Substitutions in a minibinder against GlxC

The target is the protein GlxC from Alphaproteobacteria.

Target sequence: MQTIDMATTALRDLNATLQAQAEATNQTAWEIVNPKGSHAIAVGLDAPIEVTVKGSTGYYCAGMNKQATITVNGSVGPGVAENMMSGTVIIDGDASQYAGATGHGGTLIIKGNASSRCGISMKGIDIIVHGNVGHMSAFMAQSGNLVVCGDAGDALGDSIYEARLFVRGSVKSLGADCIEKEMRPEHIALLADLLERGGCDAKPEEFKRYGSARQLYNFNIDNAY

Starting binder: VVISFKEARKLSIEFLNETSDPKALEKLRNINIAVYQNDELGDEKGQNKSMEEFLELVKEELS

A model of the two together, with the target as the first chain:
């Protein structure tokens, strides 16, 4: 375990240290103390390291992640885990707007609430929110999965393509091209896996699935998205 | 396109390592979202414009 104290280490040096870690690093465990709402913590990581941030962060925390597991013991500002390619980001508190935006892979777990536009333009990320999501969540989501163990706000899934939305609670309204879809056995199995990975204390039977009203290019009439 | 997505990622990381201005961070987020949305829509002209805006933002911050 290596500890970096942001009271004595500038953001640039913190990020450079984590970004310098190679695939075969022997120093896999990192702790960041005194983040104090700083922006851009732990961006652009590309090694199988484990980073724990001991407190709340500002904008763009854990952005563009590859391979790393980043856990924040607190809440995060706008744009957490934006454009994640692989790895895992875990938020113990709440996330602000644009959580997981443009994610291409990996897993984002938010144990509190996410705000508006969670998962906007996602393309392959899995996002599991224990609480609620705000308006326009999954806007233009192209693929991947969003699991909401609480409620969803207005215009859920507006302009959605092949992404899958699973909501346990209420949905205030659905966006354009987004409809409730049948929960088939493959969706139940997928959701069970996502709930286990996300640590959400809920059962697949409590959820409804939402997705695109469009008939996309495939040979099976029942689209799995 | 003015630069590849791989080059844009590298520059974004350099930008994020240097800036603490929330307004600049919001600009980067909006530009990145626009790049990916225009790519999905097949709007190459819109994508190129967004990439040019990205390069201008990076030049201003890193210069």
């Amino acid at each position: 375990m290596q500890t970096i104290d942001m009271a004595t280490t500038a953001l640039r040096d913190l990020n450079a240290t984590l970004q310098a870690q190679a695939e075969a690093t022997n120093q896999t465990a990192w702790e960041i103390v005194n983040p104090k709402g700083s922006h851009a913590i732990a961006v652009g990581l590309d090694a199988p390291i484990e980073v724990t941030v001991k407190g709340s962060t500002g904008y763009y925390c854990a952005g563009m992640n590859k391979q790393a597991t980043i856990t924040v013991n607190g809440s995060v500002g706008p744009g957490v885990a934006e454009n994640m390619m692989s790895g895992t980001v875990i938020i113990d508190g709440d996330a602000s707007q644009y959580a997981g935006a443009t994610g291409h892979g990996g897993t984002l777990i938010i144990k509190g609430n996410a705000s508006s536009r969670c998962g906007i333009s996602m393309k392959g990320i899995d996002i599991i929110v224990h609480g609620n999501v705000g308006h326009m969540s999954a806007f233009m989501a192209q693929s991947g999965n969003l699991v909401v163990c609480g409620d969803a706000g207005d215009a859920l899934g507006d302009s959605i393509y092949e992404a899958r939305l699973f909501v346990r609670g209420s949905v205030k309204s659905l966006g354009a091209d987004c409809i409730e879809k049948e929960m088939r056995p493959e969706h139940i199995a997928l959701l069970a896996d996502l709930l286990e990975r996300g640590g959400c204390d809920a059962k697949p039977e409590e959820f409804k699935r939402y997705g695109s009203a469009r008939q996309l290019y495939n040979f099976n009439i029942d689209n799995a998205y | 396109v003015v630069i590849s997505f791989k080059e844009a990622r590298k520059l974004s990381i350099e930008f994020l390592n240097e800036t603490s201005d929330p307004k600049a961070l919001e600009k980067l987020r909006n530009i990145n979202i626009a790049v990916y949305q225009n790519d999905e829509l097949g709007d190459e002209k819109g994508q190129n414009k967004s990439m040019e805006e990205f390069l201008e933002l990076v030049k201003e911050e890193l210069s």

All structures and binding outcomes here are computed predictions, and none has been measured.

Round 1 changes the binder's arginine 9 to methionine, leucine 25 to lysine and glutamate 40 to arginine. Bearing these substitutions, the binder is predicted to bind far less strongly than the starting design, which remains the reference (the best design so far). Arg9 normally hydrogen-bonds to the backbone of target Met64, Leu25 lies against target His39 and Tyr59, and Glu40 meets target Gln142 and Tyr161. Methionine cannot make that hydrogen bond, and lysine brings charge to a nonpolar contact. Either could hurt, but the variant cannot be placed reliably on the target.

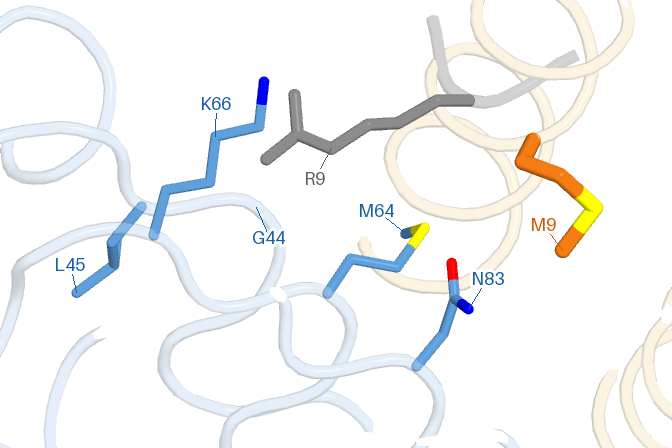
Arginine 9 to methionine, overlaid on the reference pose, with the old side chain gray, the new one orange, and target Gly44, Met64 and Lys66 among the blue residues. These views use one predicted model apiece and draw its polar contacts as dashes; some don't hold up in repeat predictions, and the text doesn't count them.

Round 2 changes isoleucine 13 to glutamine, leucine 16 to glycine and leucine 41 to methionine. With these in place, predicted binding falls sharply, and the reference stays. In the reference, Ile13 covers target Gly44 and Met64, Leu16 sits against target Ala40, Val43 and Tyr60, and Leu41 touches target Met140. The variant has no dependable binding geometry. Glutamine adds polarity, while glycine removes a side chain and tends to loosen helices, so the first helix probably loses much of its hydrophobic face.

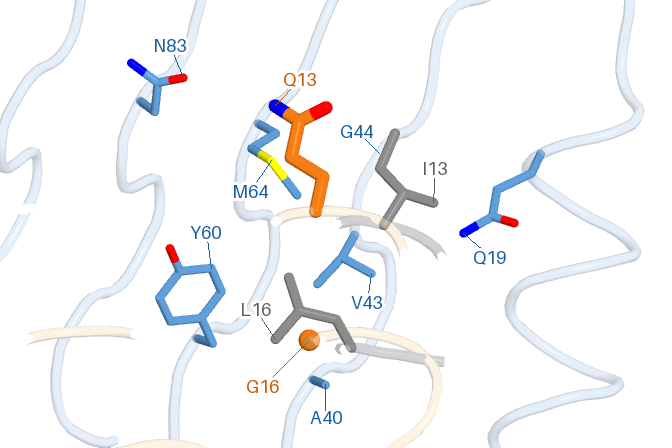
Isoleucine 13 to glutamine and leucine 16 to glycine, overlaid on the reference pose near target Ala40, Val43, Gly44, Tyr60 and Met64.

Round 3 changes isoleucine 13 to glutamine alone. Carrying it, the binder is expected to bind worse than the reference, so it is dropped. Its placement is again uncertain, but a polar amide plausibly suits target Gly44 and Met64 less than a branched hydrocarbon does. The loss is smaller than in round 2, suggesting that one or both of the other substitutions there added to the damage.

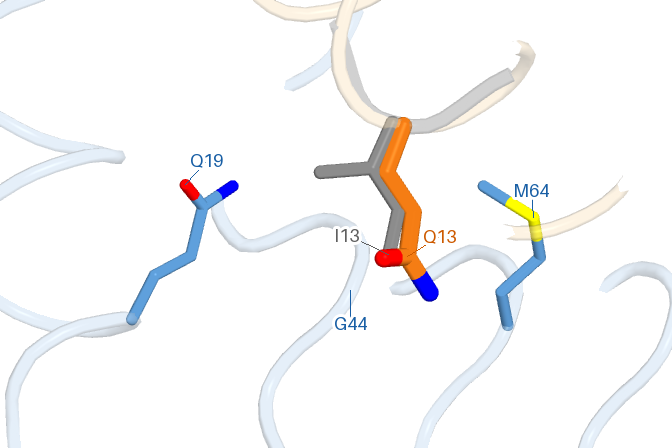
Isoleucine 13 to glutamine, overlaid on the reference pose near target Gln19, Gly44 and Met64.

Round 4 changes glutamate 26 to tryptophan. For this variant, predicted affinity is about level with the reference, which is retained. Glu26 touches target Tyr59, and the larger indole also reaches target Pro78 and Tyr98. The wider contact brings no evident benefit, a reminder that touching more of the target need not improve a design.

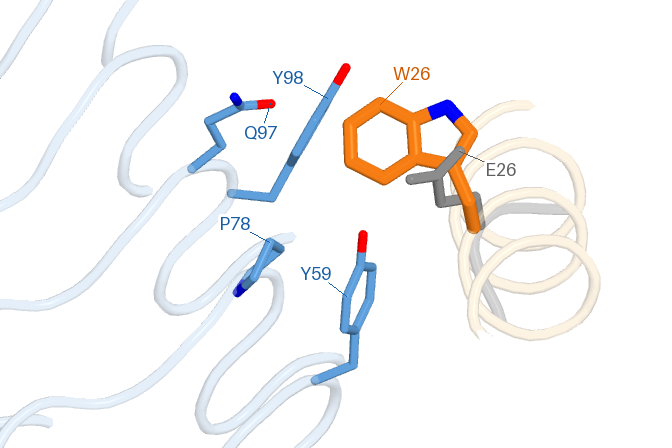
Glutamate 26 to tryptophan, beside target Tyr59, Pro78 and Tyr98.

Round 5 changes glutamate 40 to methionine. Following this substitution, the binder is predicted to bind more tightly, and it becomes the reference. Met40 keeps the contacts with target Gln142 and Tyr161 and adds target Met140, a neighbor well suited to a flexible nonpolar chain. Hydrogen bonds also appear from binder Asn32 to target Glu82, from binder Tyr36 to target His104, and from the Tyr36 backbone to target Gln142. The gain may therefore involve the seating of the second helix as well as local packing.

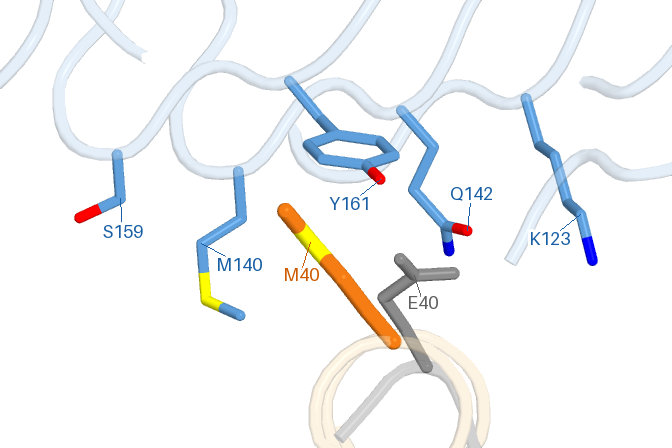
Glutamate 40 to methionine, beside target Met140, Gln142 and Tyr161.

Round 6 changes glutamate 18 to methionine. Bearing this substitution, the binder is modelled as binding less strongly, and the reference stands. Both side chains rest against target Arg12, but only glutamate forms a salt bridge with it. Losing that charge pair is the likeliest cause, although the hydrogen bond from the binder's Tyr36 backbone to target Gln142 also disappears.

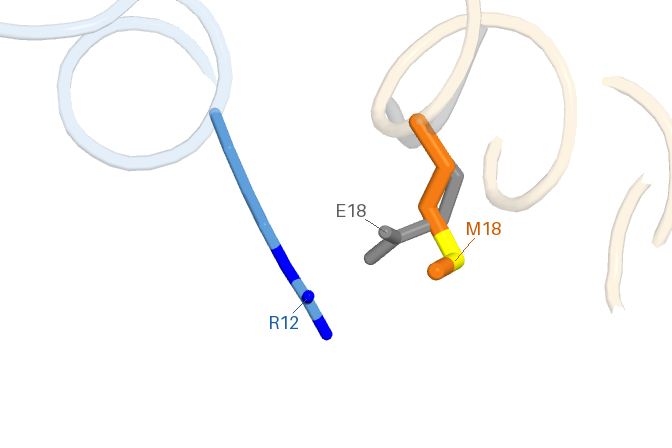
Glutamate 18 to methionine, beside target Arg12.

Round 7 changes leucine 16 to methionine, glutamate 26 to glycine and methionine 40 to glycine. With these in place, computed binding falls steeply, and none is kept. Met16 preserves the contacts with target Val43 and Tyr60 and adds Met64. Gly26, however, gives up both packing and a hydrogen bond with target Tyr59, while Gly40 loses target Met140 and only grazes Gln142 and Tyr161. The hydrogen bonds from binder Asn32 to target Glu82 and binder Tyr36 to target His104 go too. Two glycines may also destabilize the second helix, though the individual effects cannot be separated.

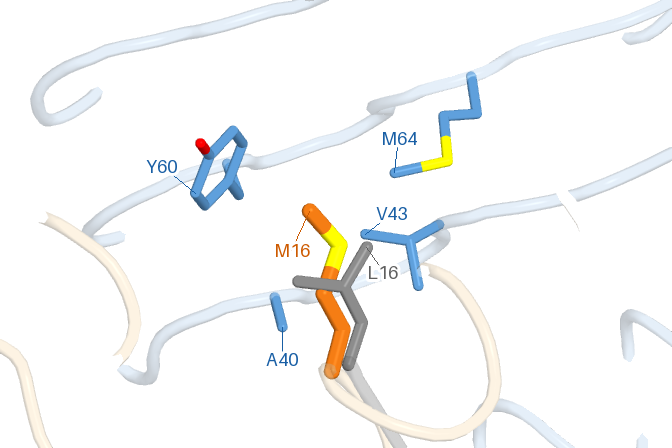
Leucine 16 to methionine, among target Ala40, Val43, Tyr60 and Met64.

Round 8 changes asparagine 32 to arginine. Carrying it, the binder is predicted to bind far better than the reference and replaces it. Asn32, on the second helix, hydrogen-bonds to target Glu82 and Thr102. Arg32 instead forms a salt bridge with Glu82, hydrogen-bonds to target Asn83 and lies along target Met64. Arginine probably fits because it offers both a long aliphatic stem and a charged tip. Binder Arg9 also gains contact with Met64 and a hydrogen bond to the backbone of target Gly44, while binder Tyr36 loses its bonds to target His104 and Gln142.

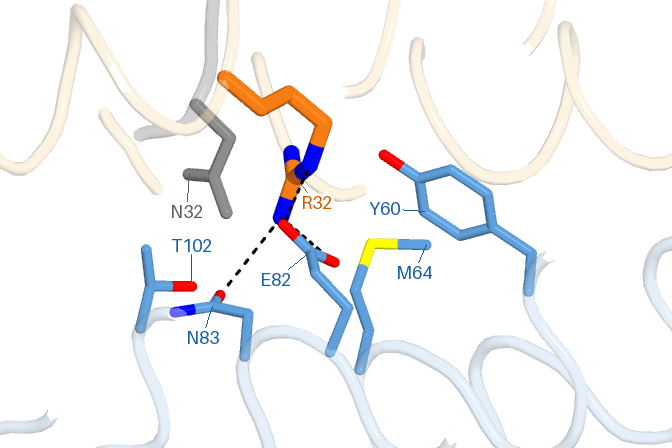
Asparagine 32 to arginine, among target Met64, Glu82, Asn83 and Thr102.

Round 9 changes methionine 40 back to glutamate. This variant shows about the same predicted affinity, so the reference keeps Met40. Glutamate loses target Met140 and retains Gln142, but now forms a salt bridge with target Lys123, which it lacked in the starting design. That bridge may offset the lost packing, which would explain why the preference seen in round 5 does not recur.

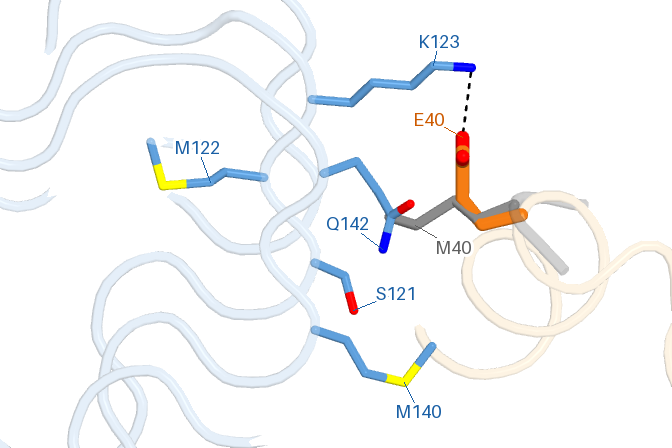
Methionine 40 to glutamate, beside target Lys123, Met140 and Gln142.

Round 10 changes threonine 19 to valine. Following this substitution, the binder is expected to bind more tightly, and it becomes the reference. Neither residue makes lasting contact with the target from this loop between the first two helices, so direct contacts do not explain the gain. Neighboring Glu18 does gain packing against target Arg12, so valine may act by adjusting the loop.

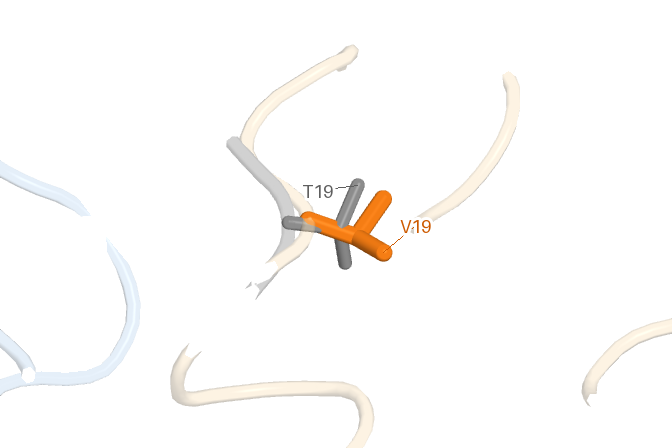
Threonine 19 to valine, with no target residue close enough to draw.

Round 11 changes arginine 9 to leucine, leucine 25 to valine and arginine 32 to tyrosine. Bearing these, the binder is predicted to bind far less strongly, and the reference holds. Leu9 touches target Met64 and Met85 but cannot replace arginine's hydrogen bonds to the target backbone at Gly44, Leu45 and Met64. Val25 trades target His39 for Tyr60. Tyr32 stays against target Met64 and Asn83 without the former salt bridge or hydrogen bond. Binder Arg29 takes over the pairing with target Glu82, apparently without making up for the combined losses.

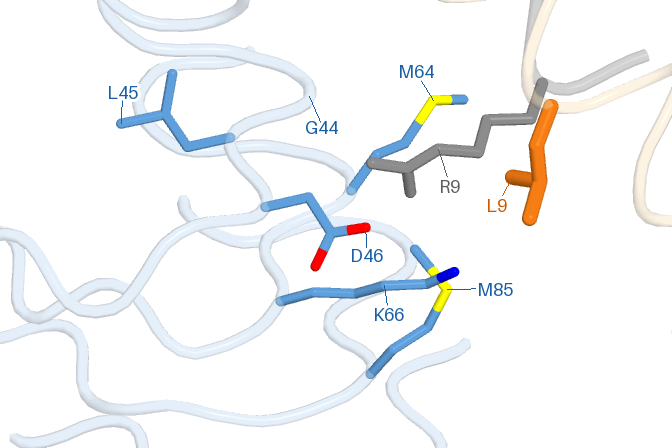
Arginine 9 to leucine, near target Gly44, Leu45, Met64 and Met85.

Round 12 changes arginine 9 to isoleucine, leucine 16 to valine and arginine 29 to tyrosine. With these in place, modelled binding falls a long way, and all are discarded. Val16 reaches the same target residues as leucine, and Tyr29 adds target Tyr59 and Pro78 to the existing Tyr60 and Tyr98. Ile9 meets target Met64 and Met85 but forfeits the backbone hydrogen bonds. That loss, shared with round 11, is the leading suspect, though it is not isolated.

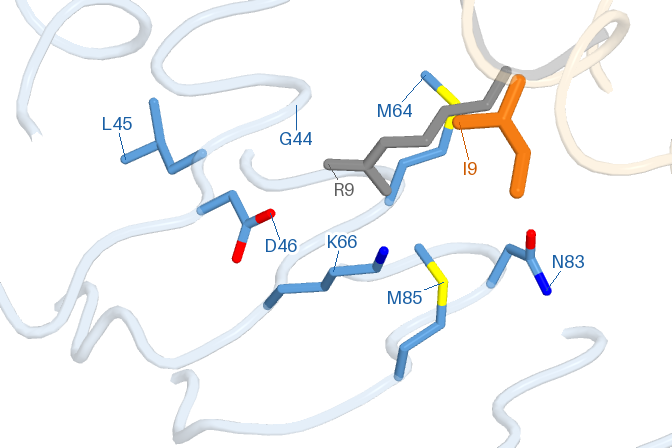
Arginine 9 to isoleucine, near target Gly44, Leu45, Met64 and Met85.

Round 13 changes arginine 9 to glutamate, asparagine 17 to threonine and leucine 25 to isoleucine. Carrying these, the binder is predicted to bind far worse than the reference, which stays. No trustworthy arrangement of the complex emerges, leaving only the old contacts to reason from. Glutamate cannot donate the hydrogen bonds that Arg9 makes, even if its charge should suit nearby target Lys66. Threonine may miss the hydrogen bond from binder Asn17 to target Asn15, and isoleucine may fit differently against target His39 and Tyr59.

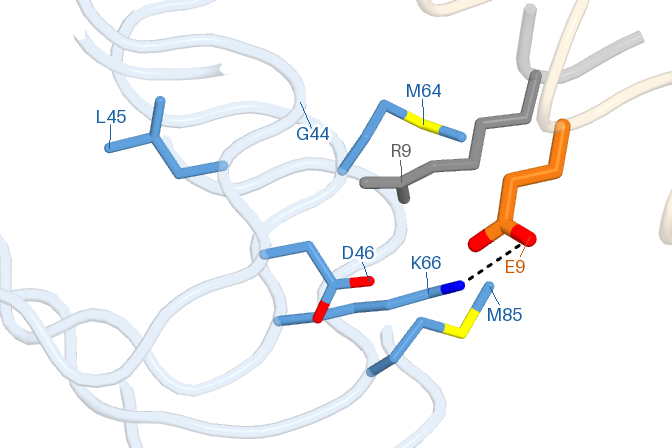
Arginine 9 to glutamate, near target Gly44, Leu45, Met64 and Lys66.

Round 14 changes valine 1 to arginine, alanine 8 to methionine and arginine 29 to leucine. This variant gains predicted affinity, and all three pass into the reference. Positions 1 and 8 have no persistent target contact before or after. Leu29 keeps target Tyr60 and Tyr98 and adds Pro78, Gly79 and Glu82. Nearby, binder Arg32 gains a hydrogen bond to target Tyr60 and binder Ile33 reaches target Ala101, while binder Arg9 loses its bond to target Leu45. Leucine settling among the target's rings is a plausible explanation, but the other two substitutions may contribute.

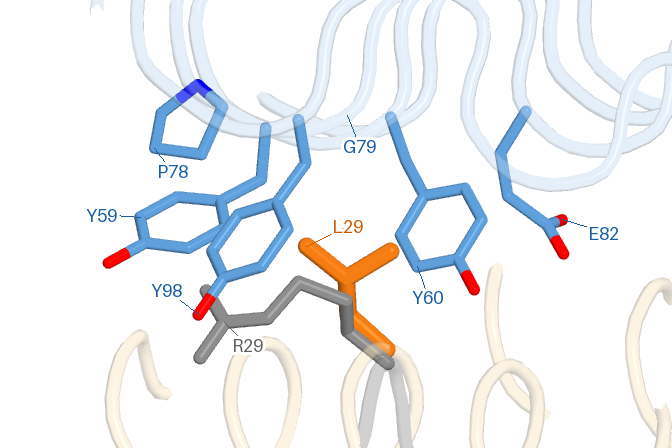
Arginine 29 to leucine, among target Tyr60, Pro78, Gly79, Glu82 and Tyr98.

Round 15 changes glutamate 26 to alanine. Following this substitution, the binder is expected to bind about as tightly as the reference, which keeps Glu26. Alanine only brushes target Tyr59, where glutamate rests against it. Together with round 4, this suggests that the side chain here matters little.

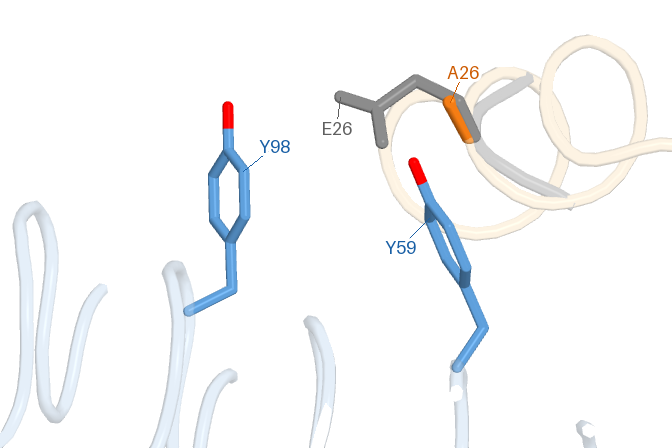
Glutamate 26 to alanine, beside target Tyr59 and Tyr98.

The best design overall comes from round 14 and is predicted to bind far better than the start, with a confidently modelled interface. It carries Arg1, Met8, Val19, Leu29, Arg32 and Met40.

Final binder: RVISFKEMRKLSIEFLNEVSDPKALEKLLNIRIAVYQNDMLGDEKGQNKSMEEFLELVKEELS

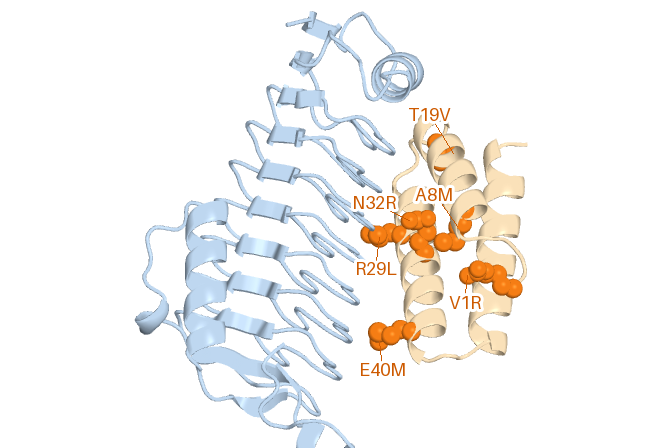
The final complex, with the target pale blue, the binder pale orange and side chains that differ from the start as orange spheres.

Against GlxC, the predictions favor hydrophobic packing from two helices, with a few well-placed charges. The clearest preference is for arginine at binder position 32, reaching target Glu82 and Asn83. Glutamate at 18 is favored opposite target Arg12. Arginine at 9 appears valuable for hydrogen bonding to the target backbone around Met64, although it is only ever replaced alongside other residues.

For packing, the favored designs have isoleucine at 13 and leucine at 16 over target Val43, Gly44, Tyr60 and Met64, and leucines at 25 and 29 against target Tyr59, Tyr60 and Tyr98. Of these, only position 13 is tested alone. Valine is favored at loop position 19. Position 40 accepts methionine or, when it can reach target Lys123, glutamate, and position 26 tolerates glutamate, alanine or tryptophan. The predictions argue against polar residues on the hydrophobic face, against trading the polar anchors at 9, 18 and 32 for nonpolar bulk, and, from combined substitutions only, against glycine in the interface helices.